A nanobody on a tyrosine-bearing strand: a case study in recognition

Tyr48 is the most distinctive residue of this site, a broad aromatic ring on a strand of the target, a DUF3862 domain-containing protein from Eubacteriaceae. The binder is a nanobody. In its starting form, Phe98 and Arg101 of CDR3 packed against Tyr48, while Arg100 formed a salt bridge with the target's Asp56. CDR1 and CDR2 covered the neighboring strands around Asn58, Asn60 and Ser70 to Ser73, and framework residues Glu46, Trp47 and Ala60 lay against Tyr34. The structures and binding effects described here were all computed; none was measured.

Target sequence: MTKAQYDKITNGMTYDQVKQIIGSDGSKLSESTYKDAQGNTVNVQIFYWQGNGSSDSNANITFQGNTVASKSSYGLK
Starting nanobody, the first template: QVQLQESGGGLVQAGGSLRLSCAASGSISSFQLETWYRQAPGKQREWVATMDNDGIIFYASSVEGRFTLSRDNAKNTVYLQMNSLKPEDTAVYYCNLFRRRREYWGQGTQVTVSS

Predicted structure:
């Protein structure tokens, strides 16, 4: 993943929209759930992509209810 | 290797407060994600809250407005402040830190909320 690709990712995007921007699948780091105030089960997934900088460069994207809720990165170019 | 130690759990009345601590043996400023999970007996582990490396925090909606995640980089400690506690918050709470595809877990701290 490049910094330009990372910057295009916004909250509310689906996983498939993110994959289309990046051009590859991420690696699933974790999957968990919680119960919302109405008792519905909400899925939370964190995916990881290798970055294009040093070997430590990366990004991760958190999906809540199948849409982007958060992103973070290190060392993207 | 990074070692994590949770503390601050205990028995508290409904409506009460507790602050959980997760002390790391190394610098926490280098971690990309800082997450709390909880697990009640016989249930699957439940996500509670996450802080990313920009300091953006998001919560499970069941705890939002009651729980606050924070950190103290000088003490290498992550905190979960739990207010307005309910019996349904009773669980073992685990802290999880993530860096470079590697997760670090604490051993857990018990929180029991009585009515």
């Amino acid at each position: 993943m490049t910094k330009a690709q990372y910057d295009k990712i916004t909250n509310g995007m689906t996983y498939d929209q993110v994959k289309q921007i990046i051009g590859s699948d991420g690696s699933k780091l974790s999957e968990s759930t919680y119960k919302d105030a109405q008792g519905n089960t909400v899925n939370v997934q964190i995916f990881y992509w290798q970055g294009n900088g040093s070997s430590d460069s990366n990004a991760n994207i958190t999906f809540q209810g199948n849409t982007v809720a958060s992103k973070s990165s290190y060392g993207l170019k | 290797q990074v070692q994590l130690q949770e503390s601050g759990g205990g028995l508290v009345q409904a409506g009460g407060s507790l602050r959980l601590s997760c002390a790391a043996s190394g610098s926490i400023s280098s971690f990309q994600l800082e997450t709390w999970y909880r697990q009640a007996p016989g249930k699957q582990r439940e996500w509670v809250a996450t802080m990313d490396n920009d300091g953006i925090i998001f919560y499970a909606s069941s705890v939002e407005g009651r729980f606050t995640l924070s950190r103290d980089n000088a003490k290498n400690t992550v905190y979960l402040q739990m207010n307005s506690l309910k019996p349904e918050d009773t669980a073992v709470y685990y802290c999880n830190l993530f860096r470079r595809r590697r997760e670090y877990w604490g051993q857990g701290t018990q929180v029991t909320v009585s009515s």

The first mutant carried R101V in CDR3. Arg101 had packed on the target's Tyr48. This binder was predicted to bind more weakly than the template, which was kept. No reliable placement of Val101 emerged; a plausible reason is that the shorter side chain covers less of the tyrosine ring.

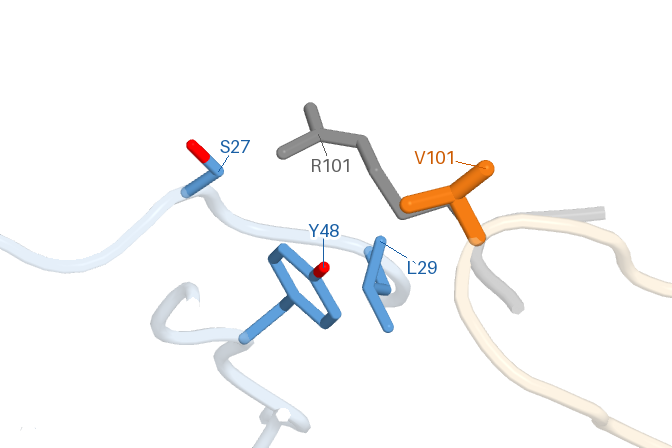
R101V near target residues Ser27, Leu29 and Tyr48, with the old side chain in gray, the new one in orange and the target in blue. Throughout, dashed lines are the polar contacts of just the one model drawn; the discussion ignores those that don't recur across predictions.

The next mutant carried R100E, also in CDR3, where Arg100 had paired with the target's Asp56. Binding to the target dropped, per the model, and the template stood. The new contacts could not be read with confidence, but glutamate would put a negative charge near another, which probably cost the salt bridge.

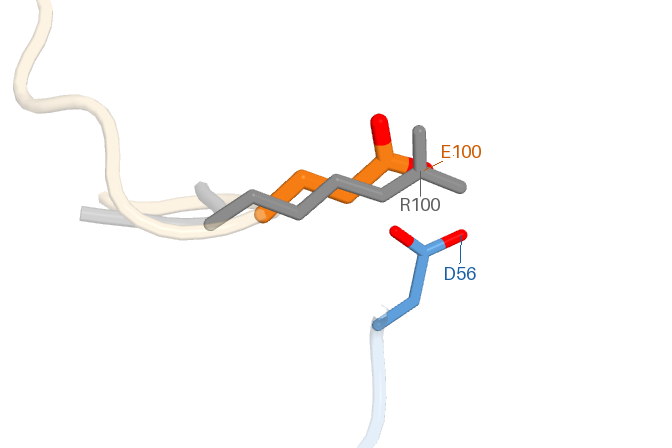
R100E beside Asp56 of the target.

Two mutations were then combined: L33V in CDR1 and D52E in CDR2. Leu33 had packed on the target's Ile46 and Asn60, and Asp52 had hydrogen-bonded to Ser70. Predicted binding was lower, so neither was carried forward. The modelled pose was too uncertain to show which change mattered, though both altered side-chain length.

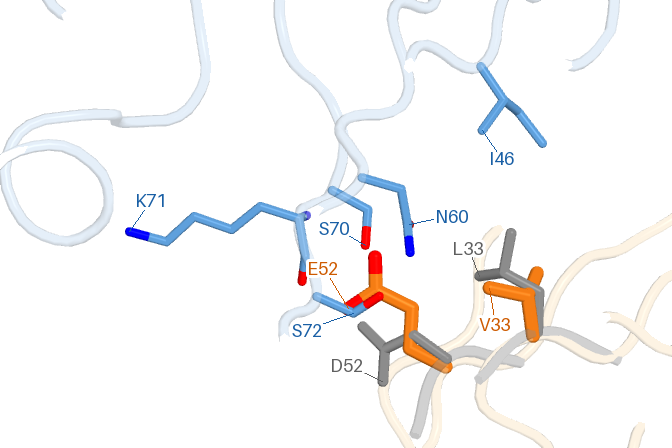
L33V and D52E laid onto the earlier design's pose, with target residues Ile46, Asn60, Ser70, Lys71 and Ser72.

Another pair joined D52W in CDR2 to E103Y in CDR3. Asp52 still had its hydrogen bond to the target's Ser70, while Glu103 only brushed Leu29 and Ser30. The combination was predicted to be unfavorable for binding, and the template was unchanged. Neither new side chain settled dependably. Tryptophan cannot replace the carboxylate of Asp52, a possible part of the loss, but the two effects were not separated.

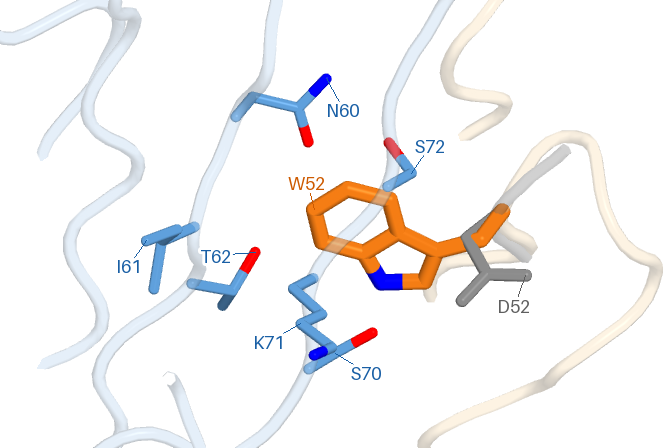
D52W laid onto the earlier design's pose, near target residues Asn60, Ile61, Thr62, Ser70, Lys71 and Ser72.

The following mutant paired Q32N in CDR1 with F98Y in CDR3. Gln32 had hydrogen-bonded to the target's Asn58, and Phe98 had packed on Leu29 and Tyr48. This binder, too, was modelled as weaker than the template, which remained in place. With no trustworthy pose, the cause stayed open; asparagine's shorter reach and tyrosine's added polarity are both candidates.

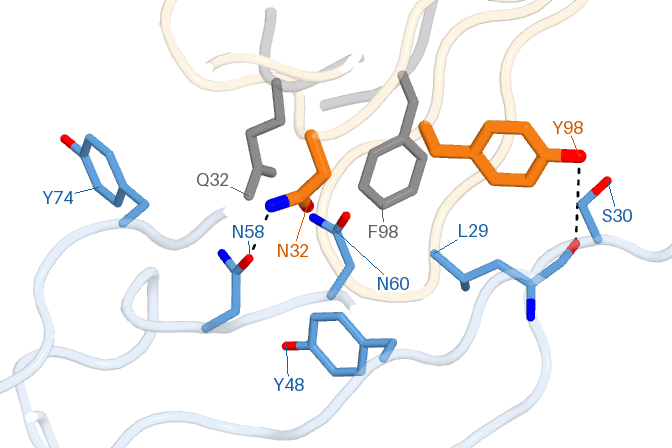
Q32N and F98Y, with target residues Leu29, Ser30, Tyr48, Asn58, Asn60 and Tyr74.

L33H was tested alone, at the CDR1 position where leucine packed on the target's Ile46 and Asn60. Binding fell, per the model, and leucine was retained. Histidine found no well-defined place in the prediction. Its polar ring is probably a poorer partner than leucine for Ile46.

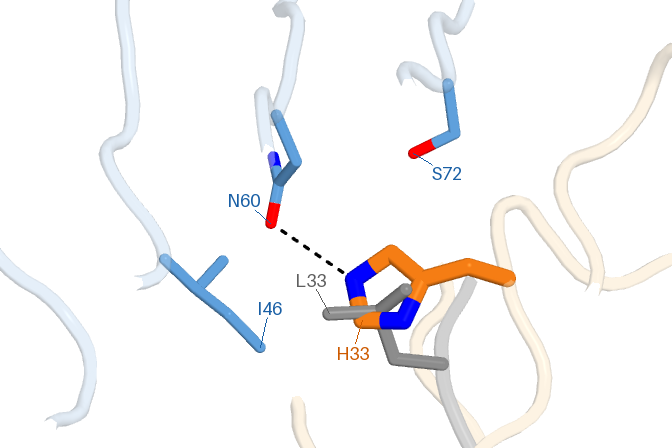
L33H near target residues Ile46, Asn60 and Ser72.

R100H revisited the CDR3 arginine that formed the salt bridge with the target's Asp56. Predicted binding was lower, and the template kept its arginine. No contact of His100 could be assigned securely. Histidine is less reliably charged than arginine, so a weaker attraction to Asp56 is a reasonable inference.

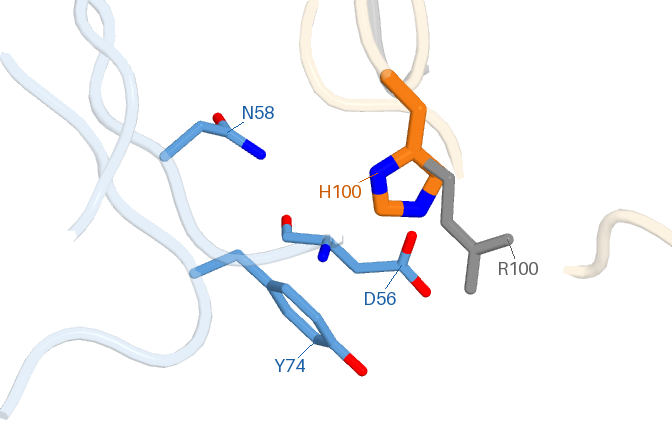
R100H near target residues Asp56, Asn58 and Tyr74.

The next mutant combined F31P in CDR1 with N53Y in CDR2. Phe31 had no steady target contact; Asn53 had hydrogen-bonded through its side chain to the backbone of Ser73. The pair was predicted to be highly favorable for binding, and both mutations entered the template. Pro31 now packed on the target's Tyr74. Tyr53 packed across Asn58, Asn60, Ser72, Ser73 and Tyr74, with a hydrogen bond to Asn58 and another from its own backbone to Ser72. Gln32 lost its bond to Asn58. Tyrosine's larger surface probably helped, but the pair alone could not apportion the gain.

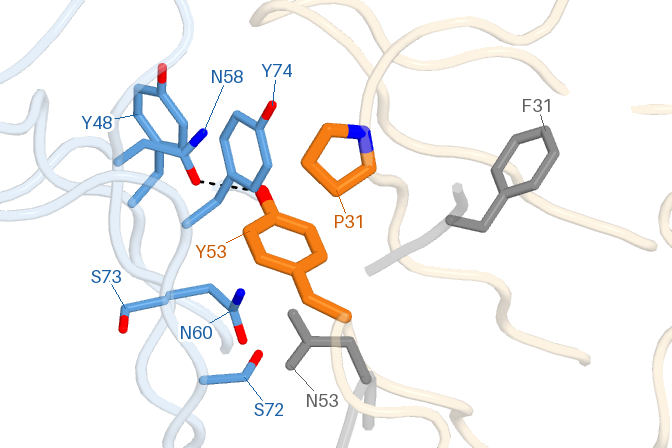
F31P and N53Y, with target residues Tyr48, Asn58, Asn60, Ser72, Ser73 and Tyr74.

S30R followed in CDR1, where the binder's Ser30 just grazed the target's Asp56. This binder was predicted to bind far more weakly than the template, and the serine stayed. Opposite charges might have been expected to attract, yet no dependable pose appeared, and the contacts do not explain the loss.

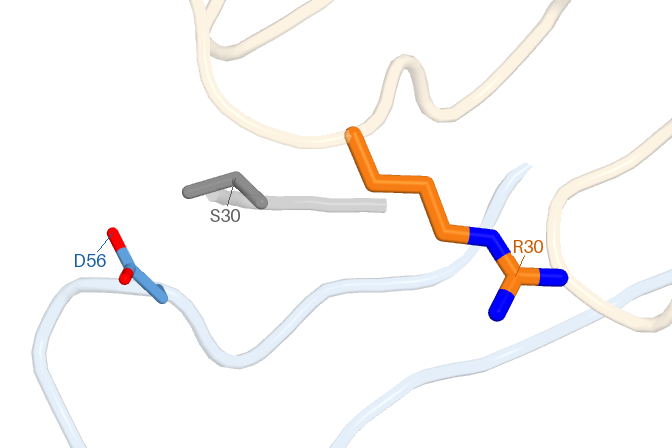
S30R laid onto the earlier design's pose, near Asp56 of the target.

L33P in CDR1 and Y53F in CDR2 were then introduced together. In this template Leu33 packed on the target's Asn60, while Tyr53 made the broad contacts just described. Binding dropped sharply, per the model, and both residues were retained. The new contacts were unresolved. Phenylalanine lacks tyrosine's hydroxyl, so losing the hydrogen bond to Asn58 may have contributed, but L33P could also be responsible.

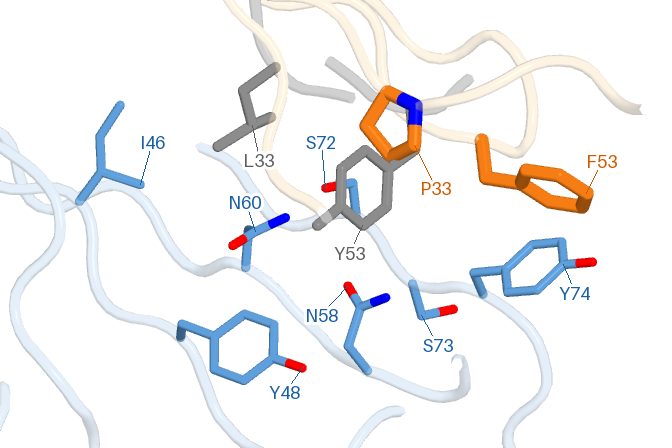
L33P and Y53F, with target residues Ile46, Tyr48, Asn58, Asn60, Ser72, Ser73 and Tyr74.

R100G removed the side chain at the CDR3 position that had first paired with Asp56. In the current template, Arg100 merely skimmed that residue. Predicted binding was much higher, and Gly100 joined the template. Glycine made only light contact with the target's Leu29, Tyr48 and Asn58, while neighboring Arg101 now packed on Leu29 and gave up a hydrogen bond to Gln50. Phe98 no longer packed on Tyr48. Removing bulk may have let the loop settle differently.

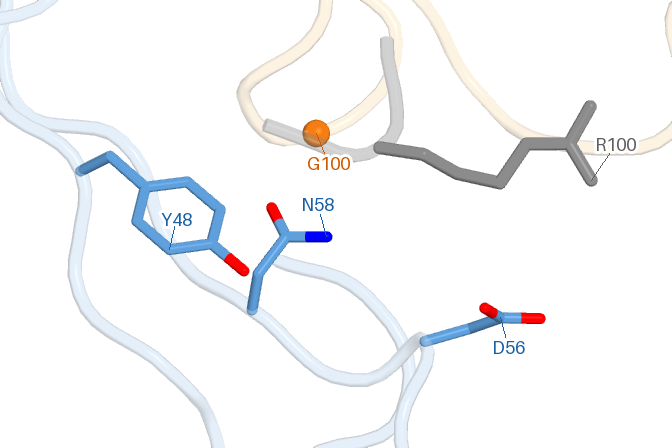
R100G near target residues Tyr48, Asp56 and Asn58.

G100Y placed a large aromatic side chain at that same position, where glycine had lightly touched Leu29, Tyr48 and Asn58. The mutation was predicted to be strongly unfavorable for binding, and glycine was kept. Tyr100 packed on the target's Ser55 and Asp56 and hydrogen-bonded to the backbone of Ser55, but Arg101 lost its packing on Leu29. The added bulk probably disturbed the loop more than its own contacts repaid.

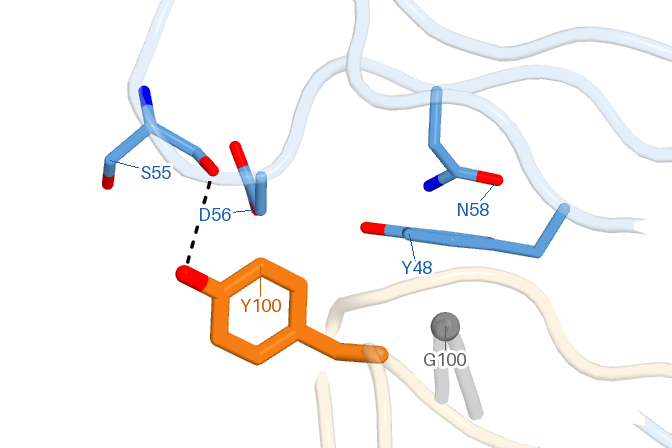
G100Y near target residues Tyr48, Ser55, Asp56 and Asn58.

Y53W exchanged one aromatic for another in CDR2. Tyr53 had hydrogen-bonded to the target's Asn58 and packed on Asn58, Ser72, Ser73 and Tyr74, with a backbone bond to Ser72. This binder was modelled as much weaker than the template, which did not change. Trp53 packed only on Ser72 and Ser73 and hydrogen-bonded to the backbone of Ser73. Its larger ring system, without a hydroxyl, was probably a poorer match.

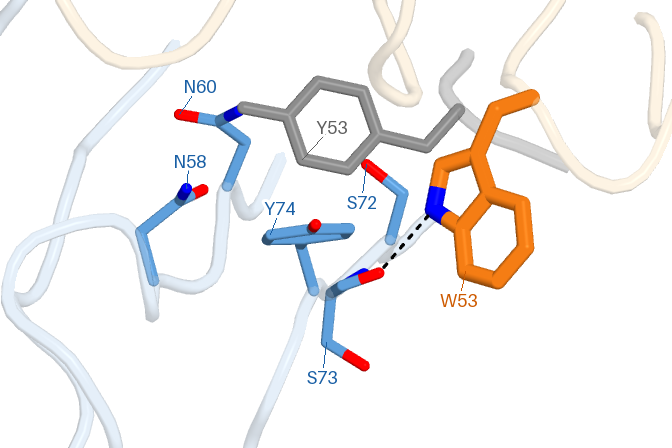
Y53W near target residues Asn58, Asn60, Ser72, Ser73 and Tyr74.

G100S tried a small polar side chain in CDR3 in place of the glycine that lightly touched Leu29, Tyr48 and Asn58. Binding fell steeply, per the model, and glycine remained. Ser100 only grazed the target's Asp56; Phe98 regained its packing on Tyr48, but Arg101 again lost Leu29. Even this modest side chain may have been enough to shift the loop.

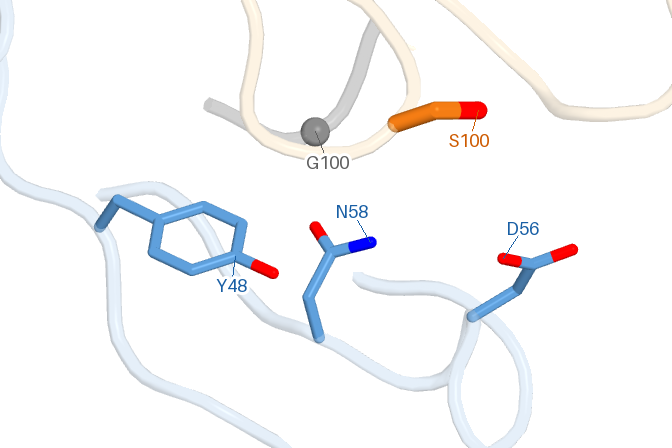
G100S near target residues Tyr48, Asp56 and Asn58.

Y53L in CDR2 was paired with R101F in CDR3. Tyr53 held its contacts with the target's Asn58 and Ser72 to Tyr74, and Arg101 packed on Leu29 and Tyr48. Predicted binding was far lower, and the template was untouched. No clear pose emerged for either residue. Leucine lacks both ring and hydroxyl, a likely handicap, though R101F may share the blame.

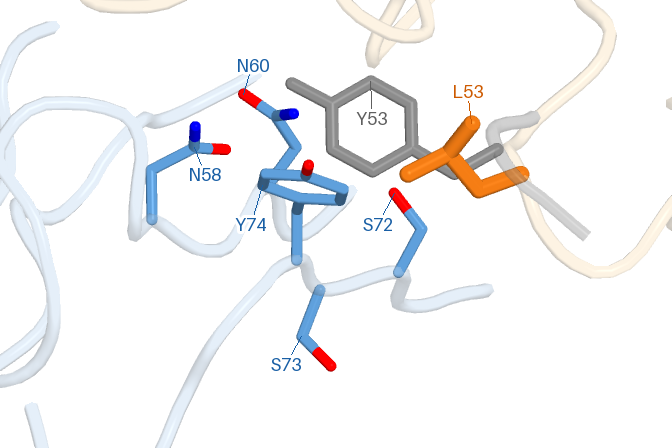
Y53L near target residues Asn58, Asn60, Ser72, Ser73 and Tyr74.

Y53N restored the original asparagine in CDR2, in place of the tyrosine bonded to Asn58 and packed along Ser72 to Tyr74. The mutation was predicted to be highly unfavorable for binding, and tyrosine was kept. Asn53 packed only on the target's Ser72 and hydrogen-bonded to the backbone of Ser73. Gln32 recovered its bond to Asn58, but Pro31 lost Tyr74. The smaller side chain probably could not replace tyrosine's contact area.

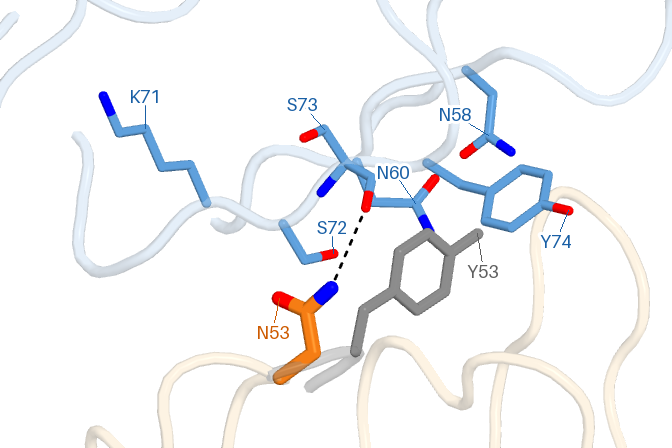
Y53N near target residues Asn58, Asn60, Lys71, Ser72, Ser73 and Tyr74.

F58L changed the end of CDR2, where Phe58 had packed on the target's Ser70. This binder was predicted to bind more strongly than the template, and Leu58 was carried forward. It packed on Thr62, Ala69 and Ser70, perhaps because the smaller, flexible aliphatic side chain fitted more closely among these small residues.

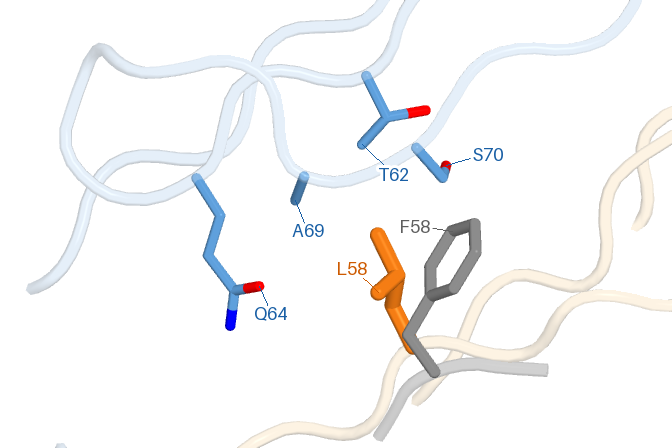
F58L near target residues Thr62, Gln64, Ala69 and Ser70.

That last mutant was the best design overall, predicted to bind far more strongly than the starting nanobody. It carried F31P, N53Y, F58L and R100G.

Final nanobody: QVQLQESGGGLVQAGGSLRLSCAASGSISSPQLETWYRQAPGKQREWVATMDYDGIILYASSVEGRFTLSRDNAKNTVYLQMNSLKPEDTAVYYCNLFRGRREYWGQGTQVTVSS

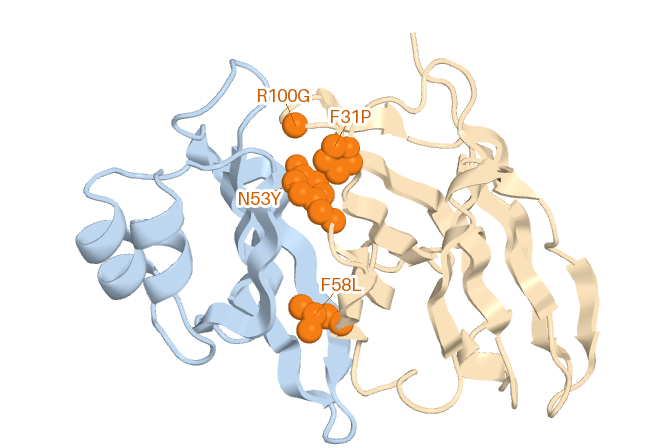
The whole final complex, with the target in pale blue, the nanobody in pale orange and the side chains changed from the start as orange spheres.

For this target, the predictions favor tyrosine at position 53, where an aromatic ring and a hydroxyl together serve Asn58 and the stretch from Ser72 to Tyr74. Asparagine and tryptophan each fell short there alone; phenylalanine and leucine did so only in company. Position 100 favors glycine in the improved template, and side chains as different as serine and tyrosine are best avoided. Arginine at 101 suits Leu29 and Tyr48 better than valine. Leucine is favored at 33, with histidine the clearest substitution to avoid, and leucine also surpassed phenylalanine at 58, beside Thr62, Ala69 and Ser70. Arginine at 30 is unwelcome. Proline at 31 came with the gain at 53, so its own value is unproven. Asp52, Gln32 and Phe98 were changed only in pairs, making their retention a cautious choice. The framework contacts of Glu46, Trp47 and Ala60 with Tyr34 persisted throughout and are sensibly left alone.